Scientist: What surface does this minibinder cover on RecX, a regulatory protein from a Betaproteobacteria bacterium?

Target: MRVQQARRKLSQSKTDSLSSAALRARVLSALARREHSRHELEQKFLPLAESAQSLSEILDLLQQQGLLSDARFAQSVARVRGARFGVRRIAFELQQKGVTEHHAAAVIDQLTQTESDRLREVWQKKFGLAPDSFQEAARQQRFLQQRGFSASLIRDFFRQLSRS

Starting binder: SDEEKDRAIDRLMRQLGLSPRGRRRVRRHLRRLRRAARRDGASPEEVSRRTLLLLVAAVAEMRAERR

Predicted structure:
Amino acid sequence: MRVQQARRKLSQSKTDSLSSAALRARVLSALARREHSRHELEQKFLPLAESAQSLSEILDLLQQQGLLSDARFAQSVARVRGARFGVRRIAFELQQKGVTEHHAAAVIDQLTQTESDRLREVWQKKFGLAPDSFQEAARQQRFLQQRGFSASLIRDFFRQLSRS
Amino acid sequence: SDEEKDRAIDRLMRQLGLSPRGRRRVRRHLRRLRRAARRDGASPEEVSRRTLLLLVAAVAEMRAERR
């Protein structure tokens, strides 16, 4: 009963929905500030829309015009995140933002090809010194794993460090 | 140069009928866009596309207010 009343109050707030023109202006403003996935825009603007269909029609047109692109969004995420994170974490963010595997495939492939070099750069910036104990090696490896770098690349990286 | 582009953008904003307040808002967002683009390594094509999108968004906002 209480949950149903809360939902009805949220539905009542839809009577203050944005017109289609105002909603389009808001969506365009968001895209001007950064790339977005379609899913991001749906979550952000559905509460302000007169209907899900009116928002969908706006987003369809913006996709047709090339102003909204999940593929470009994926490229932007990779560019911004790639200096700090491995492929697993970036792929997870793209999935959470509703980017299909089809639209993310080229970006994921490129990130995978560069992951070893990016791991070295992250390690150099954060630590810069080979571990001098088992405990420090475990600490460094956990950090890189939490950043989403692959376990095999982490293992190979530290094997190479111990040989030098 | 950025100064030459800013002058051209200002002329275009006046031709499109943006108010002085609307033009100041666009200039503010453009400065933020350029700063973020330098930080993030965005391509010139990306910066140009988003600059155009700032103008399109400003016109859309103006038209939505006038109805």

Colleague: The binder's third helix lies along a largely nonpolar helical face, from target Ala21 to Ala32, with Leu67 alongside and charged Arg33, Arg34, Glu35 and Arg72 at one end. All structures and binding outcomes here are computed, not measured. Each variant is compared with the parent, the best design so far.

Scientist: Binder Leu54 rests on target Ala32, and Ala60 on target Ala25. How does Leu54→Trp + Ala60→Leu affect recognition?

Colleague: Predicted recognition suffers badly, and no reliable pose emerges. Extra bulk may hold the helices apart.

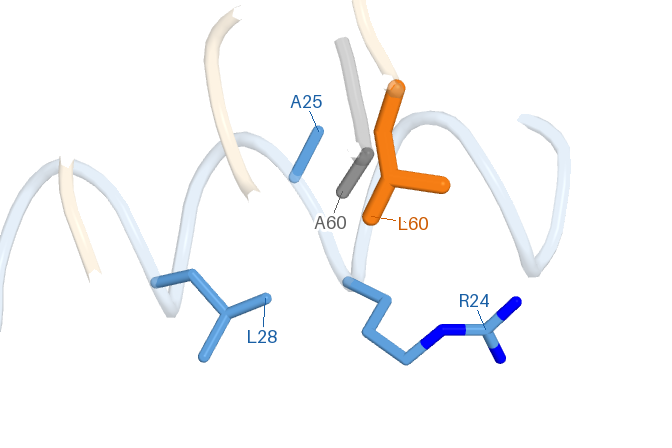
Ala60→Leu near target Arg24, Ala25 and Leu28, with the old side chain gray, the new orange and target residues blue. Dashes in these pictures mark polar contacts in a single prediction; the text goes by what most predictions agree on, which may be fewer bonds.

Scientist: Would Leu53→Ile + Ala64→Val compromise the hold? Leu53 contacts target Leu31, Ala32 and Leu67; Ala64 meets target Ala21 and Ala22.

Colleague: The predicted hold tightens, and this becomes the parent. Ile53 also reaches target Leu28, Val64 keeps the same partners, and binder Arg50 gains a hydrogen bond to target Leu31's backbone. Either branched side chain might fit this nonpolar face more snugly.

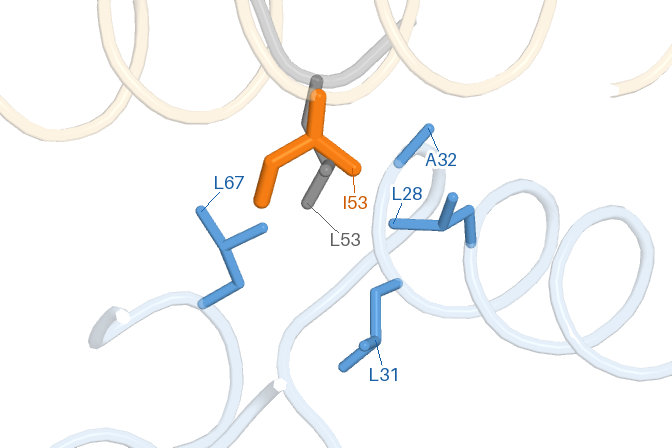
Leu53→Ile among target Leu28, Leu31, Ala32 and Leu67.

Scientist: Glu61 hydrogen-bonds to target Ser29, and Ile53 sits in that nonpolar patch. Does Ile53→Leu + Glu61→Asp compromise binding?

Colleague: Yes, predicted binding weakens. Leu53 loses target Leu28, the shorter Asp61 only grazes target Ala25 and Ser29, and binder Arg50's new bond disappears. Either mutation could be responsible.

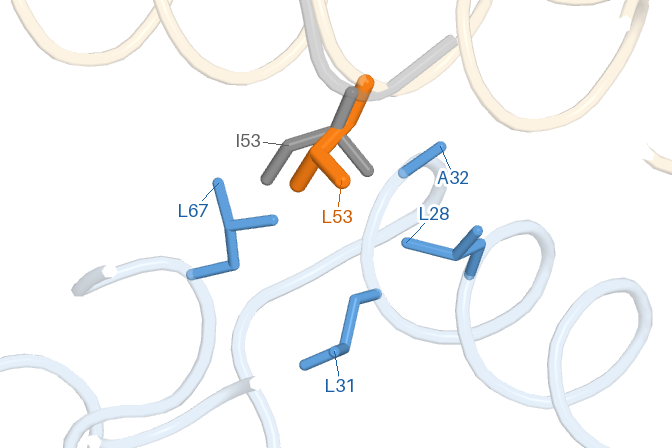
Ile53→Leu beside target Leu28, Leu31, Ala32 and Leu67.

Scientist: Glu46 pairs with target Arg79 near the like-charged Glu35; Arg49 pairs with that Glu35 and leans on target Arg72. Would Glu46→Asp + Arg49→Trp make a poorer binder?

Colleague: A much poorer one is predicted, with no dependable pose. Aspartate may fall short of Arg79, or tryptophan may crowd the site.

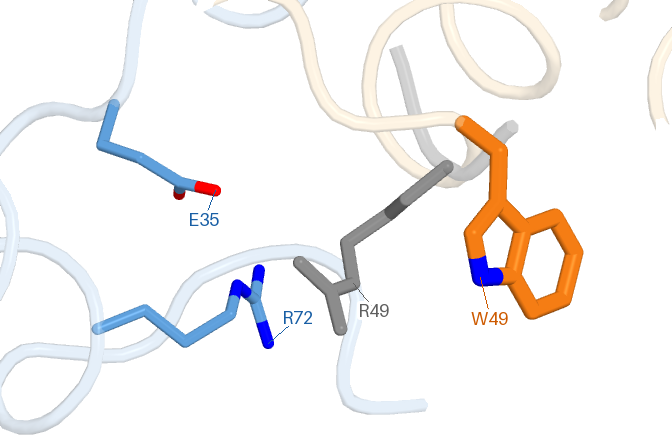
Arg49→Trp near target Glu35 and Arg72.

Scientist: How does Arg49→Tyr + Arg50→Leu stack up? Both arginines pair with target Glu35, and Arg50 also contacts target Arg34 and Leu31's backbone.

Colleague: Far behind in the predictions, without a convincing pose. Neither replacement offers Glu35 a positive charge, and leucine's side chain cannot hydrogen-bond, which may explain it.

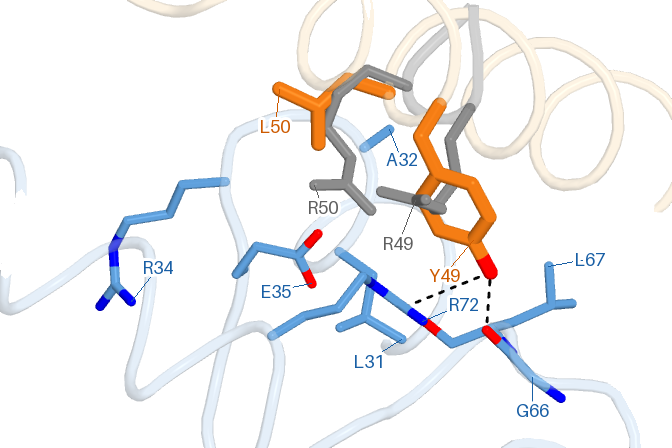
Arg49→Tyr + Arg50→Leu near target Leu31, Ala32, Arg34, Glu35, Leu67 and Arg72.

Scientist: Does Glu46→Lys + Glu61→Ile destabilize the association? Those glutamates engage target Arg79 and Ser29, respectively.

Colleague: Yes, the modelled association is far less stable, with no trustworthy pose. Lysine plausibly repels Arg79, though isoleucine may contribute.

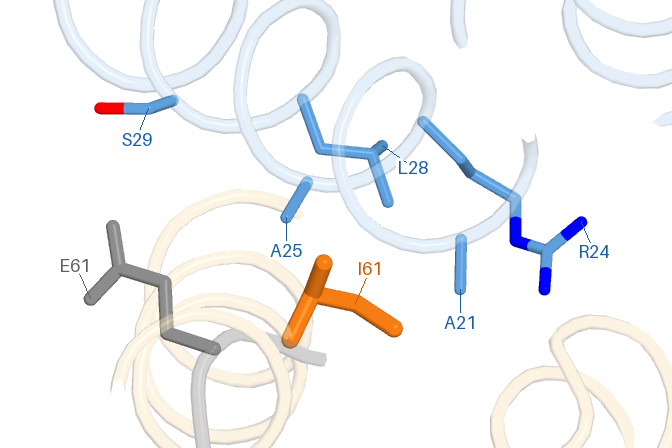
Glu61→Ile near target Ala25, Leu28 and Ser29.

Scientist: What does Gly41→Asp + Arg49→Trp + Arg50→Gln + Ala60→Met do to recognition? Gly41 brushes target Arg79, the arginines pair with target Glu35, and Ala60 faces target Ala25.

Colleague: Predicted recognition falls sharply. Trp49 lies against target Gly66, Leu67 and Arg72, Met60 spreads to target Arg24 and Leu28, and binder Asp40 replaces Glu46 as Arg79's salt-bridge partner. But Gln50 retains only target Arg34, so added packing may not repay the lost polar bonds.

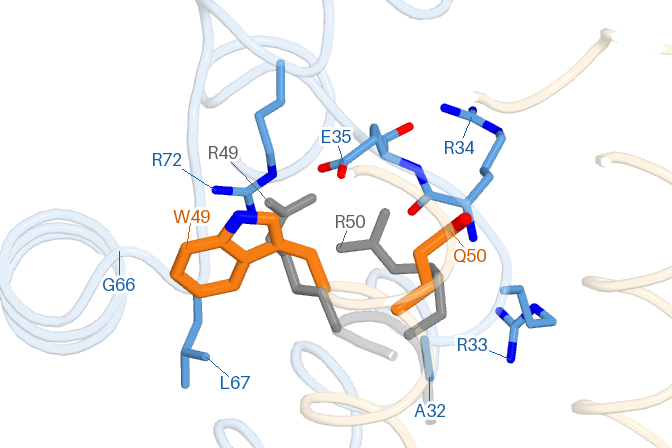
Arg49→Trp + Arg50→Gln near target Arg34, Glu35, Gly66, Leu67 and Arg72.

Scientist: Would Gly41→Lys + Arg50→Met + Ile53→Tyr + Val56→Thr loosen the hold? Gly41 skims target Arg79, Arg50 binds target Glu35, and Ile53 and Val56 share target Leu28.

Colleague: Yes, the predicted hold weakens, and the binder docks differently. Lys41 and Met50 make no lasting contact, Tyr53 keeps only target Ala32, and Thr56 scarcely reaches the surface. Polar groups probably suit the nonpolar patch poorly, although Arg50 is also gone.

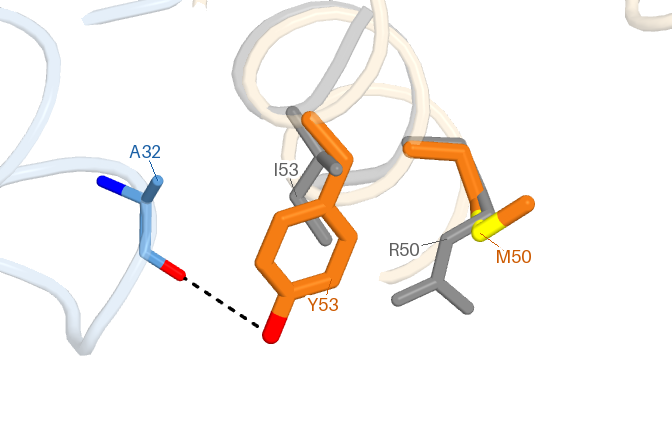
Arg50→Met + Ile53→Tyr near target Ala32, with the old binder overlaid on the new pose.

Scientist: Does Glu46→Gln + Arg50→Leu compromise binding? The originals form salt bridges with target Arg79 and Glu35, respectively.

Colleague: Yes, predicted binding drops and the pose changes. Neither new residue stays in contact, suggesting that one or both charges help position the helix.

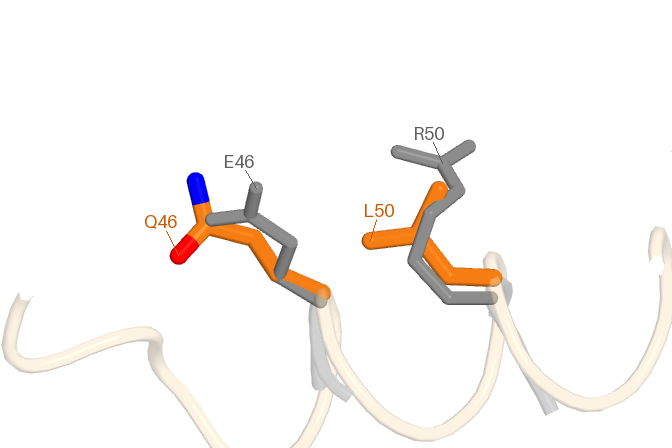
Glu46→Gln + Arg50→Leu, with the old binder overlaid on the new pose.

Scientist: Ile53 touches target Leu28, Leu31, Ala32 and Leu67, while binder Arg67 has no steady partner. Would Ile53→Leu + Arg67→Gln make a poorer binder?

Colleague: No, it is predicted to be about as good, and the parent stays. Leu53 loses Leu28 and Gln67 remains free, while binder Asp40 and Ala57 pick up target Val80 and Ser29. Leucine seems tolerable, so Asp61 may explain the earlier loss and Val64 the earlier gain.

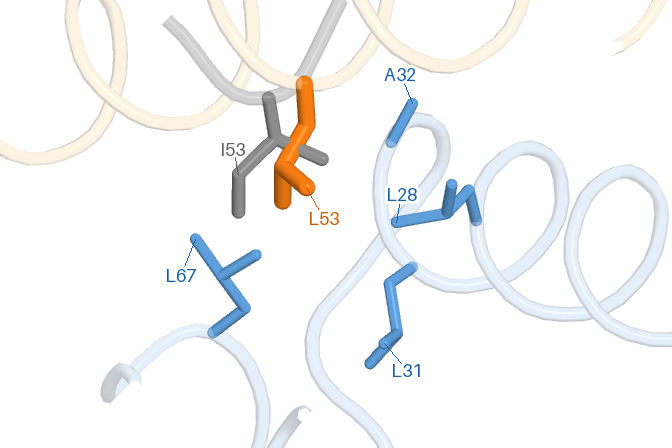
Ile53→Leu against target Leu28, Leu31, Ala32 and Leu67.

Scientist: How does Asp40→Lys + Leu54→Asp compare? Asp40 has a backbone hydrogen bond with target Arg79, and Leu54 covers target Ala32.

Colleague: It is predicted to fall far behind, with no credible pose. Burying aspartate against alanine is probably costly, and lysine may repel Arg79.

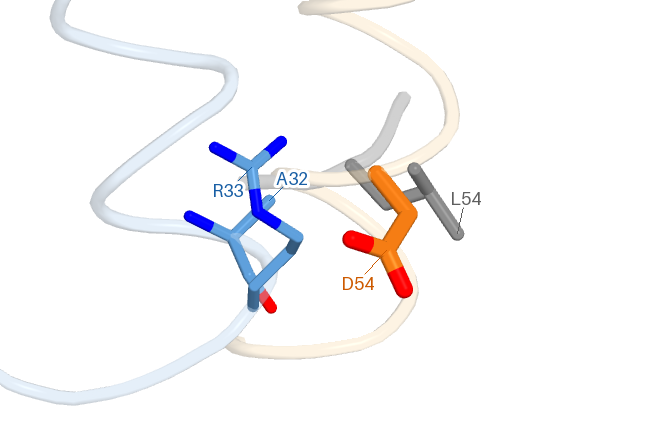
Leu54→Asp near target Ala32 and Arg33.

Scientist: Ala36 has no steady contact, and Glu61 bonds to target Ser29. Does Ala36→Arg + Glu61→Gln destabilize the association?

Colleague: No, the computed association is more stable, and both mutations carry forward. Arg36 just brushes target Arg33, and Gln61 grazes target Ala25. These contacts don't explain the gain, but Glu61's hydrogen bond looks dispensable.

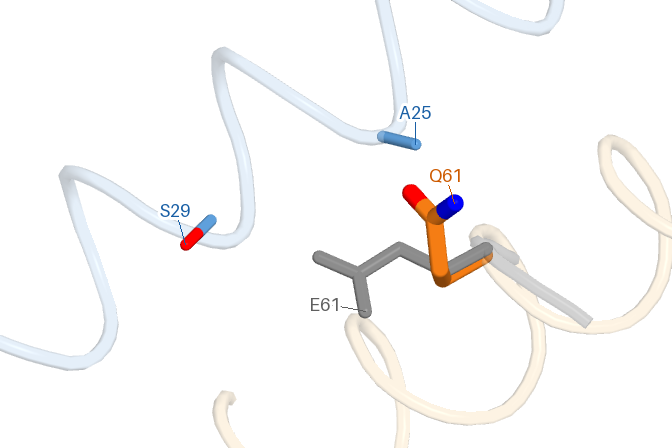
Glu61→Gln near target Ala25 and Ser29.

Scientist: How does Asp40→Met + Glu46→Lys + Ile53→Met + Val64→Ala affect recognition? Asp40 and Glu46 engage target Arg79, Ile53 the patch around target Leu31, and Val64 target Ala21 and Ala22.

Colleague: Predicted recognition suffers greatly, leaving no reliable pose. Lysine again faces Arg79, a plausible cause, though the other mutations may matter too.

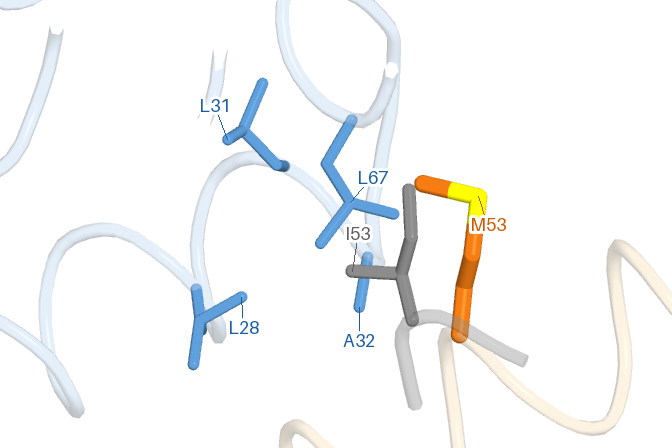
Ile53→Met among target Leu28, Leu31, Ala32 and Leu67.

Scientist: Would Leu33→Gly + Gly41→Ser compromise the hold? The originals lightly touch target Ala32 and Arg79, respectively.

Colleague: Yes, a weaker hold is predicted. Gly33 loses contact and Ser41 still skims Arg79, though binder Arg36 settles against target Arg33. Glycine may destabilize the binder's second helix.

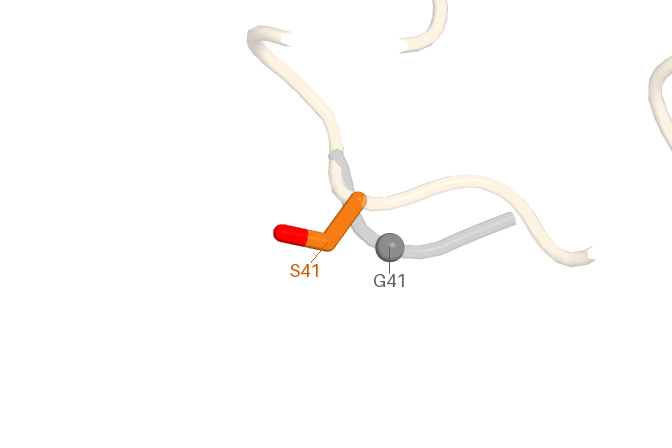
Gly41→Ser in the binder's loop.

Scientist: Does His29→Arg + Ala42→Leu + Arg49→Ile + Leu54→Ile compromise binding? His29 has no steady partner, Ala42 grazes target Arg79, Arg49 meets target Glu35 and Arg72, and Leu54 covers target Ala32.

Colleague: No, predicted binding improves, making this the parent. Arg29 hydrogen-bonds to target Ser29 and rests on Ala32, despite the target's Arg33 nearby. Leu42 packs against Arg79, Ile54 keeps Ala32, and Ile49 keeps Arg72, shedding both a salt bridge and a likely repulsion. Binder Arg50 adds a bond to Ala32's backbone, and Leu52 reaches target Leu67. The broader interface probably helps, but no single mutation can be credited.

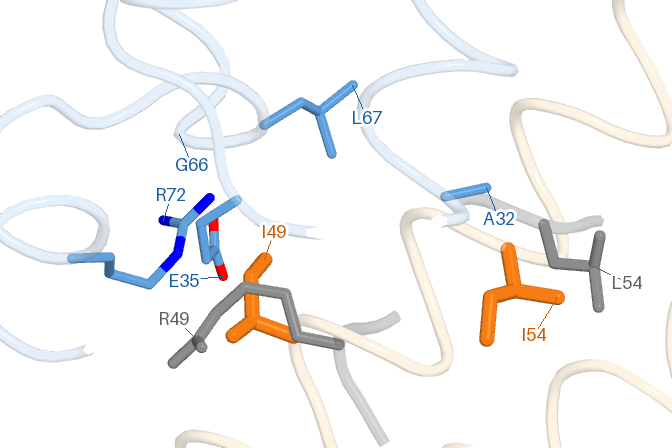
Arg49→Ile + Leu54→Ile near target Ala32, Glu35, Leu67 and Arg72.

Scientist: Arg36 now bonds to target Arg33's backbone, Asp40 rests on target Arg79, Ile53 on target Leu31, Ala32 and Leu67, and Ala60 on target Ala25. Would Arg36→Gln + Asp40→Trp + Ile53→Phe + Ala60→Trp make a poorer binder?

Colleague: A far poorer one by prediction, with no dependable pose. The aromatic rings may be too large for such close packing.

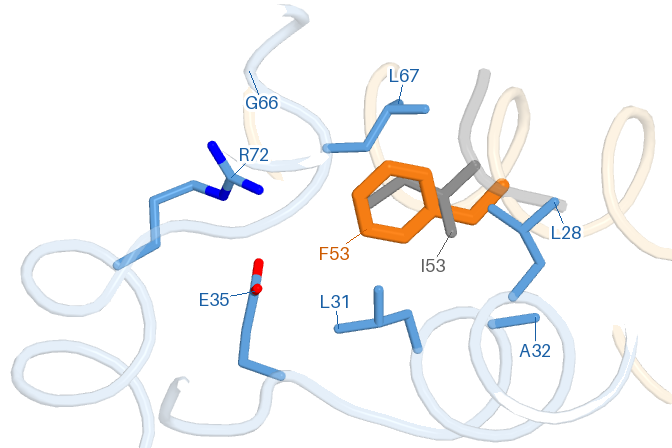
Ile53→Phe near target Leu28, Leu31, Ala32 and Leu67.

Scientist: How does Arg36→Gln + Ile54→Leu + Ala57→Tyr + Val64→Tyr stack up? In order, the originals touch target Arg33, Ala32, Leu28 and the Ala21–Ala22 pair.

Colleague: Far behind in predicted binding. Leu54 keeps Ala32 and Tyr57 spreads over target Ala25, Leu28 and Ser29, but Tyr64 loses contact, Gln36 loses the hydrogen bond, and binder Arg50 releases target Leu31's backbone. Tyr57 may wedge the helices apart.

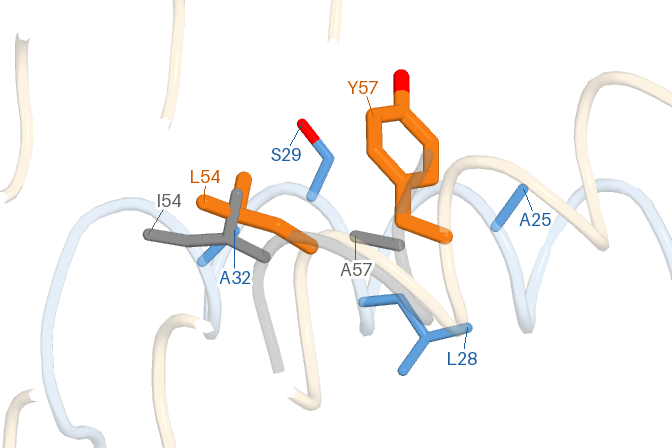
Ile54→Leu + Ala57→Tyr near target Ala25, Leu28, Ser29 and Ala32.

Scientist: Which design comes out best overall?

Colleague: The one carrying His29→Arg + Ala36→Arg + Ala42→Leu + Arg49→Ile + Leu53→Ile + Leu54→Ile + Glu61→Gln + Ala64→Val. It is predicted to bind far better than the start, with a confidently modelled interface.

Final binder: SDEEKDRAIDRLMRQLGLSPRGRRRVRRRLRRLRRRARRDGLSPEEVSIRTLIILVAAVAQMRVERR

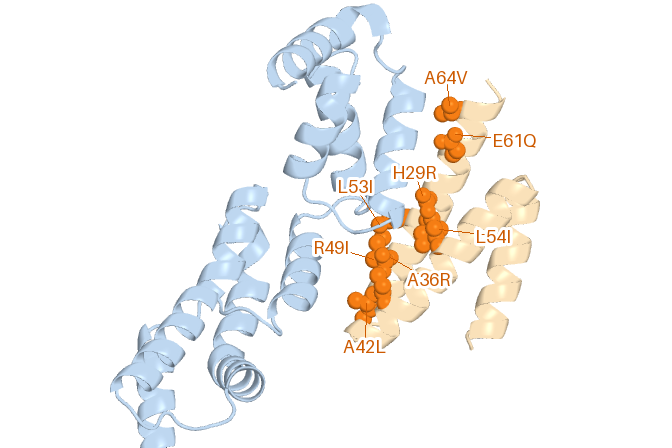
The final complex, with the target pale blue, the binder pale orange and side chains that differ from the start as orange spheres.

Scientist: So what does this target want from a binder?

Colleague: The predictions favor an aliphatic stripe along the target's helix: isoleucine or leucine at binder positions 53 and 54, valine at 56 and 64, and small alanines at 57 and 60. They favor binder Arg50 bonding to target Glu35 and the backbone of Leu31 and Ala32, and binder Glu46 pairing with target Arg79. Binder Arg29, Arg36, Leu42 and Ile49 extend the edges.

Since mutations came in groups, individual roles remain inferences. Still, the predictions argue against aromatic bulk at 49 or along the stripe, charge at 54, lysine facing target Arg79, and giving up binder Arg50.